# Substitutions in an antibody Fv against the chloroplast ATP synthase epsilon chain

The target was the chloroplastic ATP synthase epsilon chain of Pyropia yezoensis.

Target sequence: MTLNIRIIAPDRTVWDAEAQEIILPSSTGQLGILTGHAPLLTALDIGVMRVRVDKEWMPIVLLGGFAEIENNQLTILVNGAEEASQIDLSEAEKNLDTATQLLSDASSNKEKIEATQKIRKARARVQAATAATS

Starting Fv, with heavy and light chains each numbered sequentially: VH: EVQLVQSGAEVKKPGSSVKVSCKASGGKFSISTFSWVRQAPGQGLEWMGAIFVPSDKTNYAQKFQGRVTITADESTSTAYMELSSLRSEDTAVYYCARKITLISLNFYWGQGTLVTVSS VL: NFMLTQPHSVSESPGKTVTISCTRSSGSLYLGSIQWYQQRPGSAPTTVIYEATKRPSGVPDRFSGSIDSSSNSASLTISGLKTEDEADYYCQSYETSSYRMIFGGGTKLTVL

Computed backbone of the complex, before any changes:
Amino acid sequence: MTLNIRIIAPDRTVWDAEAQEIILPSSTGQLGILTGHAPLLTALDIGVMRVRVDKEWMPIVLLGGFAEIENNQLTILVNGAEEASQIDLSEAEKNLDTATQLLSDASSNKEKIEATQKIRKARARVQAATAATS
Amino acid sequence: EVQLVQSGAEVKKPGSSVKVSCKASGGKFSISTFSWVRQAPGQGLEWMGAIFVPSDKTNYAQKFQGRVTITADESTSTAYMELSSLRSEDTAVYYCARKITLISLNFYWGQGTLVTVSS
Amino acid sequence: NFMLTQPHSVSESPGKTVTISCTRSSGSLYLGSIQWYQQRPGSAPTTVIYEATKRPSGVPDRFSGSIDSSSNSASLTISGLKTEDEADYYCQSYETSSYRMIFGGGTKLTVL
């Protein structure tokens, strides 16, 4: 048996296929999913999901959302997804520097929250791009 | 730079088979999906089938089921489409189209291969 | 199973704007997104819009894509029309679980 994975973003169904193993960026840490996993609903952080198809591990940046597993069906509702192979590492590192400066310059709670989210996104993009090269 | 280079034009007799190659460069071959799409003279684009390279899983349009075989050779970064029991209505330009990554829908196209089926 | 319907032809003058529609017969357009391809006579298709609104590198910003969810349709808009834009244009939806590409019938754009 395999997992059936559906990743849904506001603009489209991002992926709808079989996989053997998934590692999700849960709010409490990395969450591994294999076939036969008990029913679960979890919130997702901005972070890197890893998908194994046969021998290949593929990192995907998720921009937060929710995941539900039941009967080997994994449904992932995300605010956005980006595949690591399409990320320019230099640009992601520059974005991280910019977001860090925005936090340093932030004066309101709204500005701090926005800057923190940009940092999380930029870090996830750097992490994913780096992992794709290994 | 992503590039797909297909094998040259072929003239075939009815009842024979043709095998078209699609050599890929750029990107990671092992995470790609290769589709084969044909276009008869004056007609639109017609999807024939695809292979998902990570698992070698294939799916074919019902019209071609039993006549088409799509394969991929990771060691040469080449996808293939073989169509058997050729008929005159199989005369068309055959394209490979590559979905270069798992989730991006930016397809890249080969230059096309004209297959002419005549007696 | 669904169809993508395009007008058979459209025409417009250089410098003007044209819009080519693509309507999905059943199920939401968002399920498979929409790609747009340009095919000049004697040439292979090339991608001008993918994932409904994105342009590949090298495609001029006068090409744009949009979706109207109320009519379950996508549009390709070409502003500042040039004679080199004269081509056939295809919309395409992708079914990720089956790897299937579904094409519209194509639209011949004439630039007069």

Every structure, gain, loss and tie described here was a computational estimate, not a measurement.

## Design 1: light Y30D

For binding to the target, light Y30D was predicted to be highly beneficial. In CDR-L1, the tyrosine had rested against target D11 and shared a backbone hydrogen bond with T13. The aspartate lay against target R12 instead, while light G32 gained a backbone hydrogen bond to D11. A small acid plausibly suited the neighboring arginine. This became the baseline.

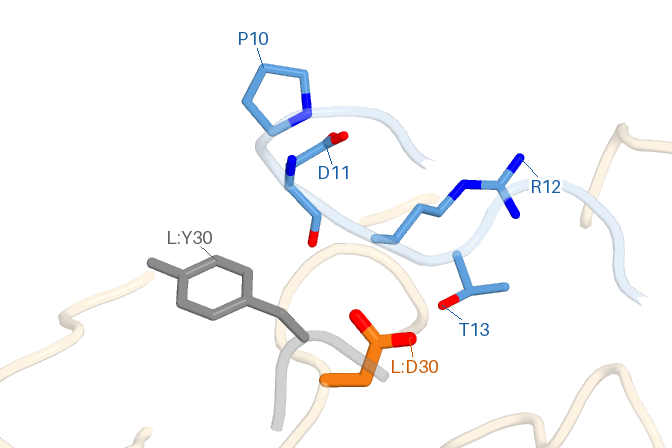
Light Y30D near target D11, R12 and T13, with the old side chain gray, the new one orange and target residues blue. In every panel, a dashed line is a polar contact in that particular model; the discussion ignores those that don't recur across predictions.

## Design 2: heavy S30Y, heavy I31F and light G32Y

The variant with heavy S30Y, heavy I31F and light G32Y, modelled with the target, seemed a much weaker binder. In CDR-H1, S30 had hydrogen-bonded to target E56, and I31 had touched E56 and M58. Light G32 had bonded to the target's D11 backbone. No reliable pose emerged. The rings may have crowded these sites, but none could be blamed individually.

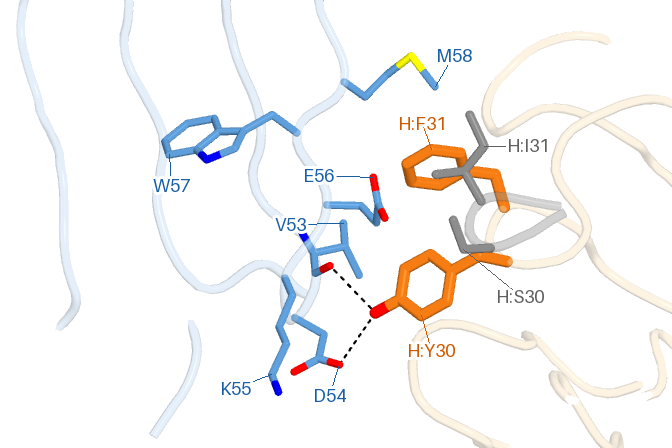
Heavy S30Y and I31F beside target V53, E56 and M58.

## Design 3: light S33E

If tested, light S33E would be expected to fall behind the baseline. The CDR-L1 serine had only grazed target R12 and T13, whereas glutamate packed against R12. That pairing looked favorable, so the contacts did not explain the loss. Serine stayed.

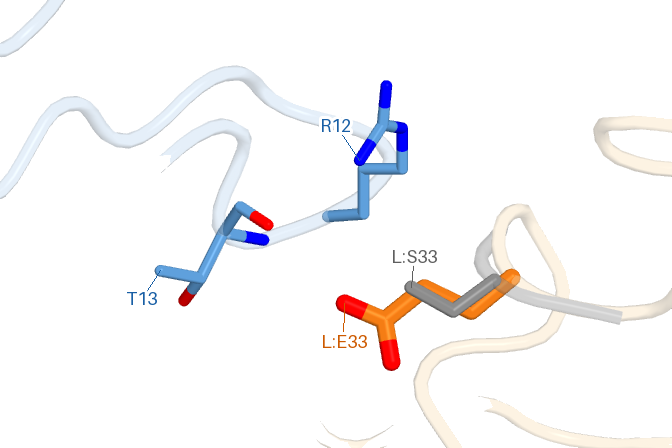
Light S33E beside target R12 and T13.

## Design 4: heavy I103Y

Heavy I103Y was very harmful to predicted binding. This CDR-H3 isoleucine had nestled among target V14, W15, I60, A81, E82 and E83, its backbone bonding to R12 and E83. The variant could not be placed with confidence. Tyrosine was probably too large or polar for this partly hydrophobic patch of strands.

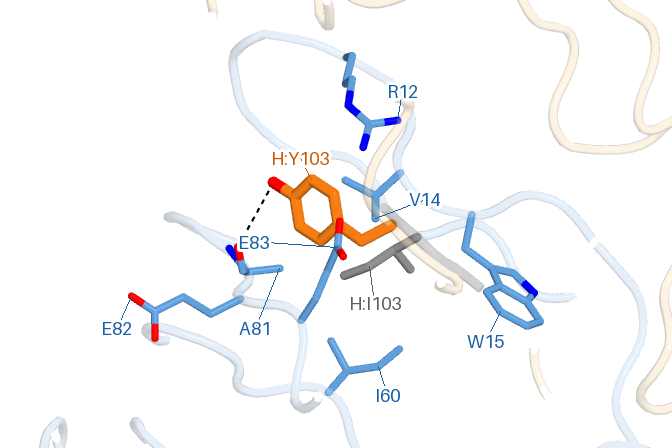
Heavy I103Y among target V14, W15, I60, A81 and E83.

## Design 5: heavy S30K, heavy I103Y and light Y50L

Modelled in complex, the combination of heavy S30K, heavy I103Y and light Y50L appeared far weaker. It altered the serine that bonded to target E56, the nestled isoleucine, and a framework tyrosine that brushed target Q86. The pose was again uncertain. I103Y had done comparable harm alone, so little could be learned about its companions.

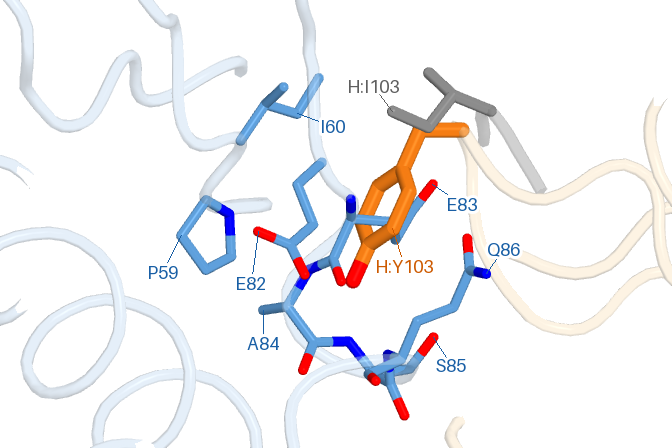
Heavy I103Y, with the variant laid onto the earlier pose, near target I60, E82 and E83.

## Design 6: heavy T101G, light L29D and light S33R

In a test, heavy T101G with light L29D and S33R would be expected to beat the baseline. Heavy T101 had packed against and hydrogen-bonded to target E83, which glycine hardly reached. Its neighbors gained, however: heavy I100 made a backbone hydrogen bond to target S85, and heavy L102 met V51.

Light D29, at a position previously without steady contact, skimmed target D11 to T13, and light R33 bonded to the T13 backbone. Several contacts with target R12 disappeared. Glycine may have let CDR-H3 settle differently, though this design alone could not assign credit. All three substitutions entered the baseline.

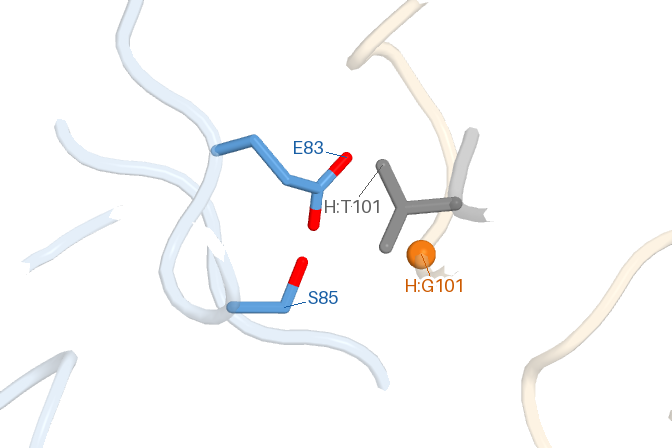
Heavy T101G beside target E83 and S85.

## Design 7: heavy L102D

For computed binding, heavy L102D was essentially inconsequential. Leucine had contacted target W15, V51, M58 and I60. In a shifted pose, aspartate touched A17 and M58 and kept the backbone hydrogen bond to E83. New contacts, including heavy N106 with target Q86, perhaps offset the lost hydrophobic packing. The baseline kept leucine.

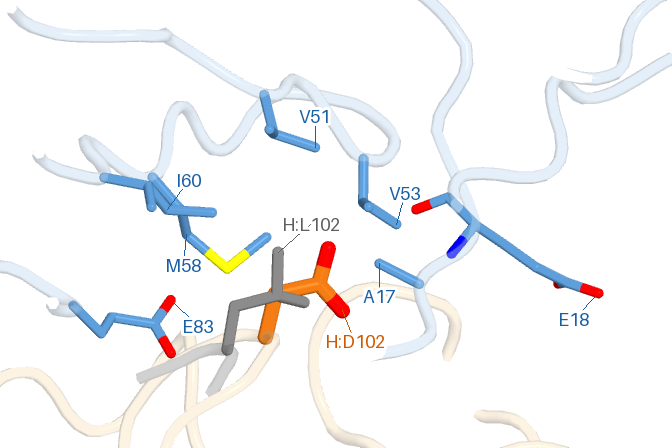
Heavy L102D among target A17, V51, M58, I60 and E83.

## Design 8: light E51R

The modelled light E51R variant looked like a much weaker binder. This CDR-L2 glutamate had formed a salt bridge with target R12, and the variant gave no dependable pose. Repulsion between the arginines, or the added bulk, was a likely cause.

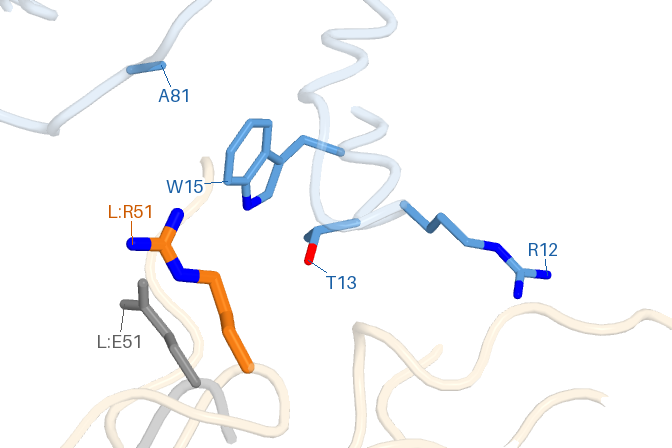
Light E51R near target R12, T13 and W15.

## Design 9: heavy G101T

Heavy G101T was predicted to finish far behind the baseline. Glycine had scarcely touched target E83 and S85, yet restoring threonine left no convincing pose. This isolated one substitution from design 6 and showed that glycine mattered in this background, presumably for its small size or backbone freedom.

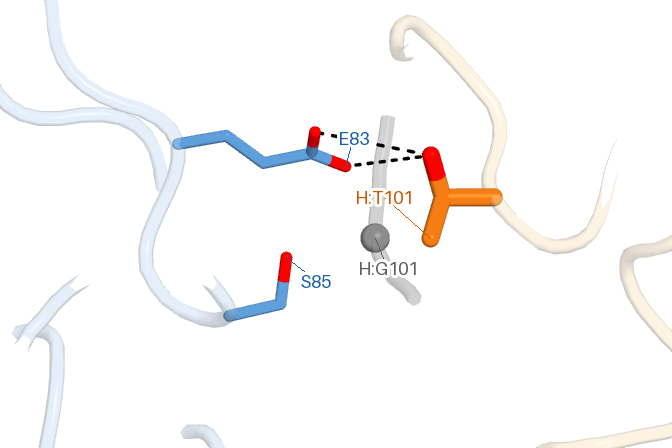
Heavy G101T beside target E83 and S85.

## Design 10: heavy I100G, heavy G101Y and light R33Y

Together, heavy I100G, heavy G101Y and light R33Y badly hurt predicted binding. Heavy position 100 lost its backbone bond to target S85, while Y101 lay against M58 and S85 and made a backbone bond to E83. Light Y33 exchanged the bond to target T13 for contacts with D11 and R12. Elsewhere, heavy S30 lost its bond to target E56, and heavy F52 left V53. The new contacts apparently did not repay the rearrangement, and the baseline stood.

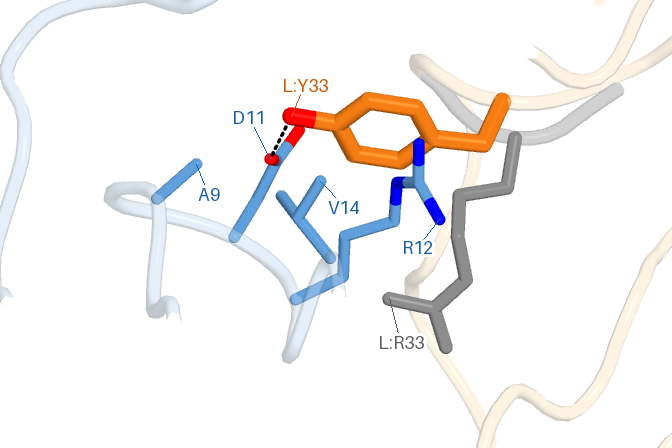
Light R33Y near target D11, R12 and V14, with the old binder laid onto the new pose.

## Design 11: heavy K28S, G101P and S104N

With heavy K28S, G101P and S104N, the modelled Fv seemed to bind far more weakly. K28 had formed a salt bridge with target E56, G101 had sat lightly by E83 and S85, and S104 had contacted E83 and Q86. Without a trustworthy pose or separate variants at this stage, lost charge, a stiffer loop and added bulk all remained possible causes.

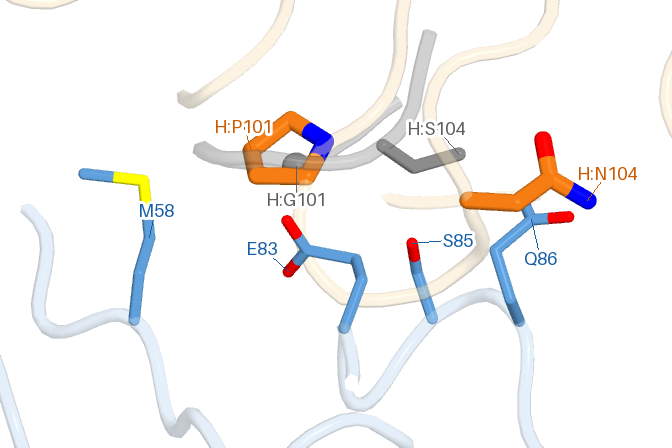
Heavy S104N and G101P, with the variant laid onto the earlier pose, near target M58, E83, S85 and Q86.

## Design 12: heavy K28R

If tested, heavy K28R would be expected to come out ahead of the baseline. The CDR-H1 arginine kept lysine's salt bridge to target E56, added hydrogen bonds to the W57 and S134 backbones, and leaned on A132 and S134. Its broad guanidinium group probably allowed these simultaneous interactions. Elsewhere, heavy L102 gained a backbone bond to target W15, and light E51 lost its salt bridge to R12. This became the baseline.

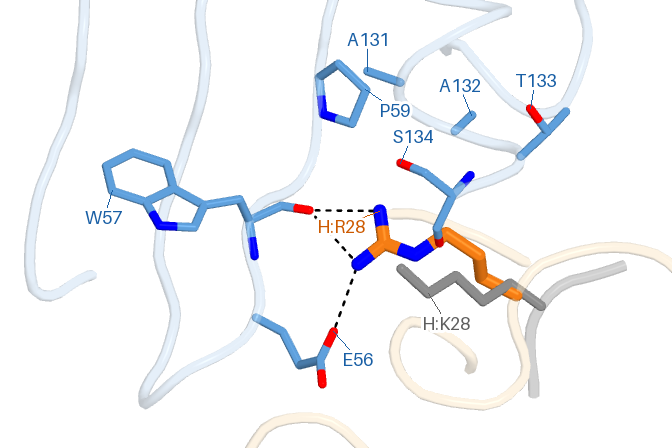
Heavy K28R among target E56, W57, A132 and S134.

## Design 13: heavy S104N

On its own, heavy S104N was detrimental to predicted binding. Asparagine retained serine's backbone bond to target E83 and its packing against E83 and Q86, even adding a hydrogen bond to Q86. However, heavy N106 lost its own bond to Q86, and heavy L102 its bond to target W15. The larger residue may have unsettled the loop, and it was not kept.

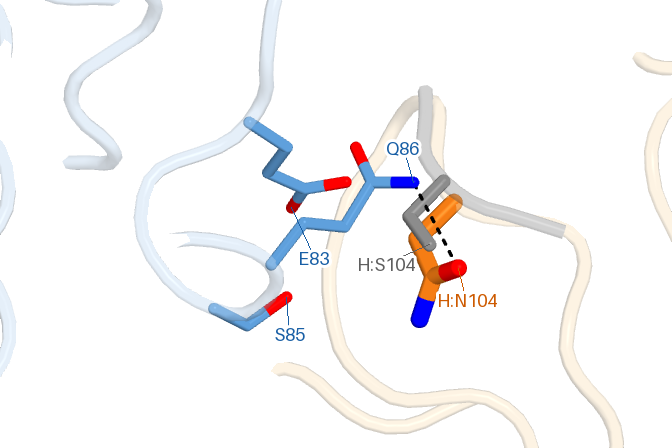
Heavy S104N beside target E83, S85 and Q86.

## Design 14: heavy S104I

The heavy S104I variant, modelled in complex, was seemingly a far weaker binder. Isoleucine preserved serine's contacts with target E83 and Q86, but the same heavy L102 and N106 bonds vanished. A branched, nonpolar side chain likely fitted this polar site even less well than asparagine.

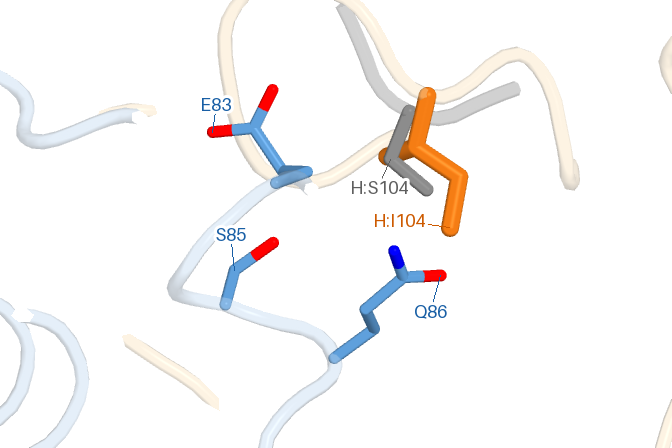
Heavy S104I beside target E83, S85 and Q86.

## What the predictions favored

Design 12 was the best overall, with predicted binding far better than the start. It carried heavy K28R and T101G with light L29D, Y30D and S33R.

Its sequence: VH: EVQLVQSGAEVKKPGSSVKVSCKASGGRFSISTFSWVRQAPGQGLEWMGAIFVPSDKTNYAQKFQGRVTITADESTSTAYMELSSLRSEDTAVYYCARKIGLISLNFYWGQGTLVTVSS VL: NFMLTQPHSVSESPGKTVTISCTRSSGSDDLGRIQWYQQRPGSAPTTVIYEATKRPSGVPDRFSGSIDSSSNSASLTISGLKTEDEADYYCQSYETSSYRMIFGGGTKLTVL

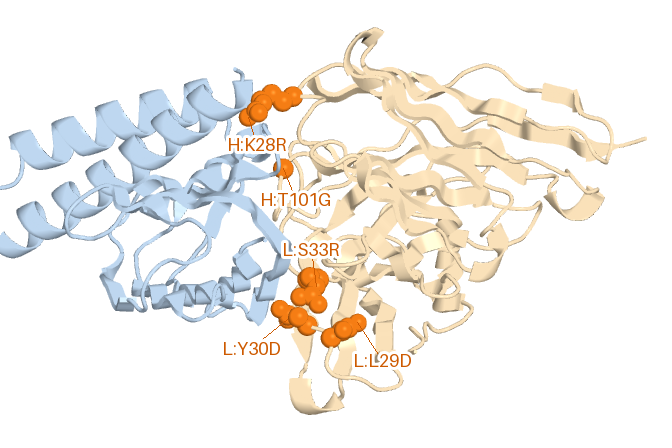
The whole final complex, with the target pale blue, the binder pale orange and side chains differing from the start as orange spheres.

CDR-H3 carried the center of the modelled interface, with backbone hydrogen bonds from heavy 102 to 104 converging on target E83. The predictions favored glycine at heavy 101, isoleucine at 103 against target W15 and I60, and a small serine at 104. Heavy 102 accepted either leucine or aspartate.

On the flanks, they favored arginine at heavy 28 facing target E56 and aspartate at light 30 beside target R12. Light D29 and R33 were supported only as part of a combination. The changes to avoid were tyrosine at heavy 103, larger residues at heavy 101 or 104, glutamate at light 33 and arginine at light 51.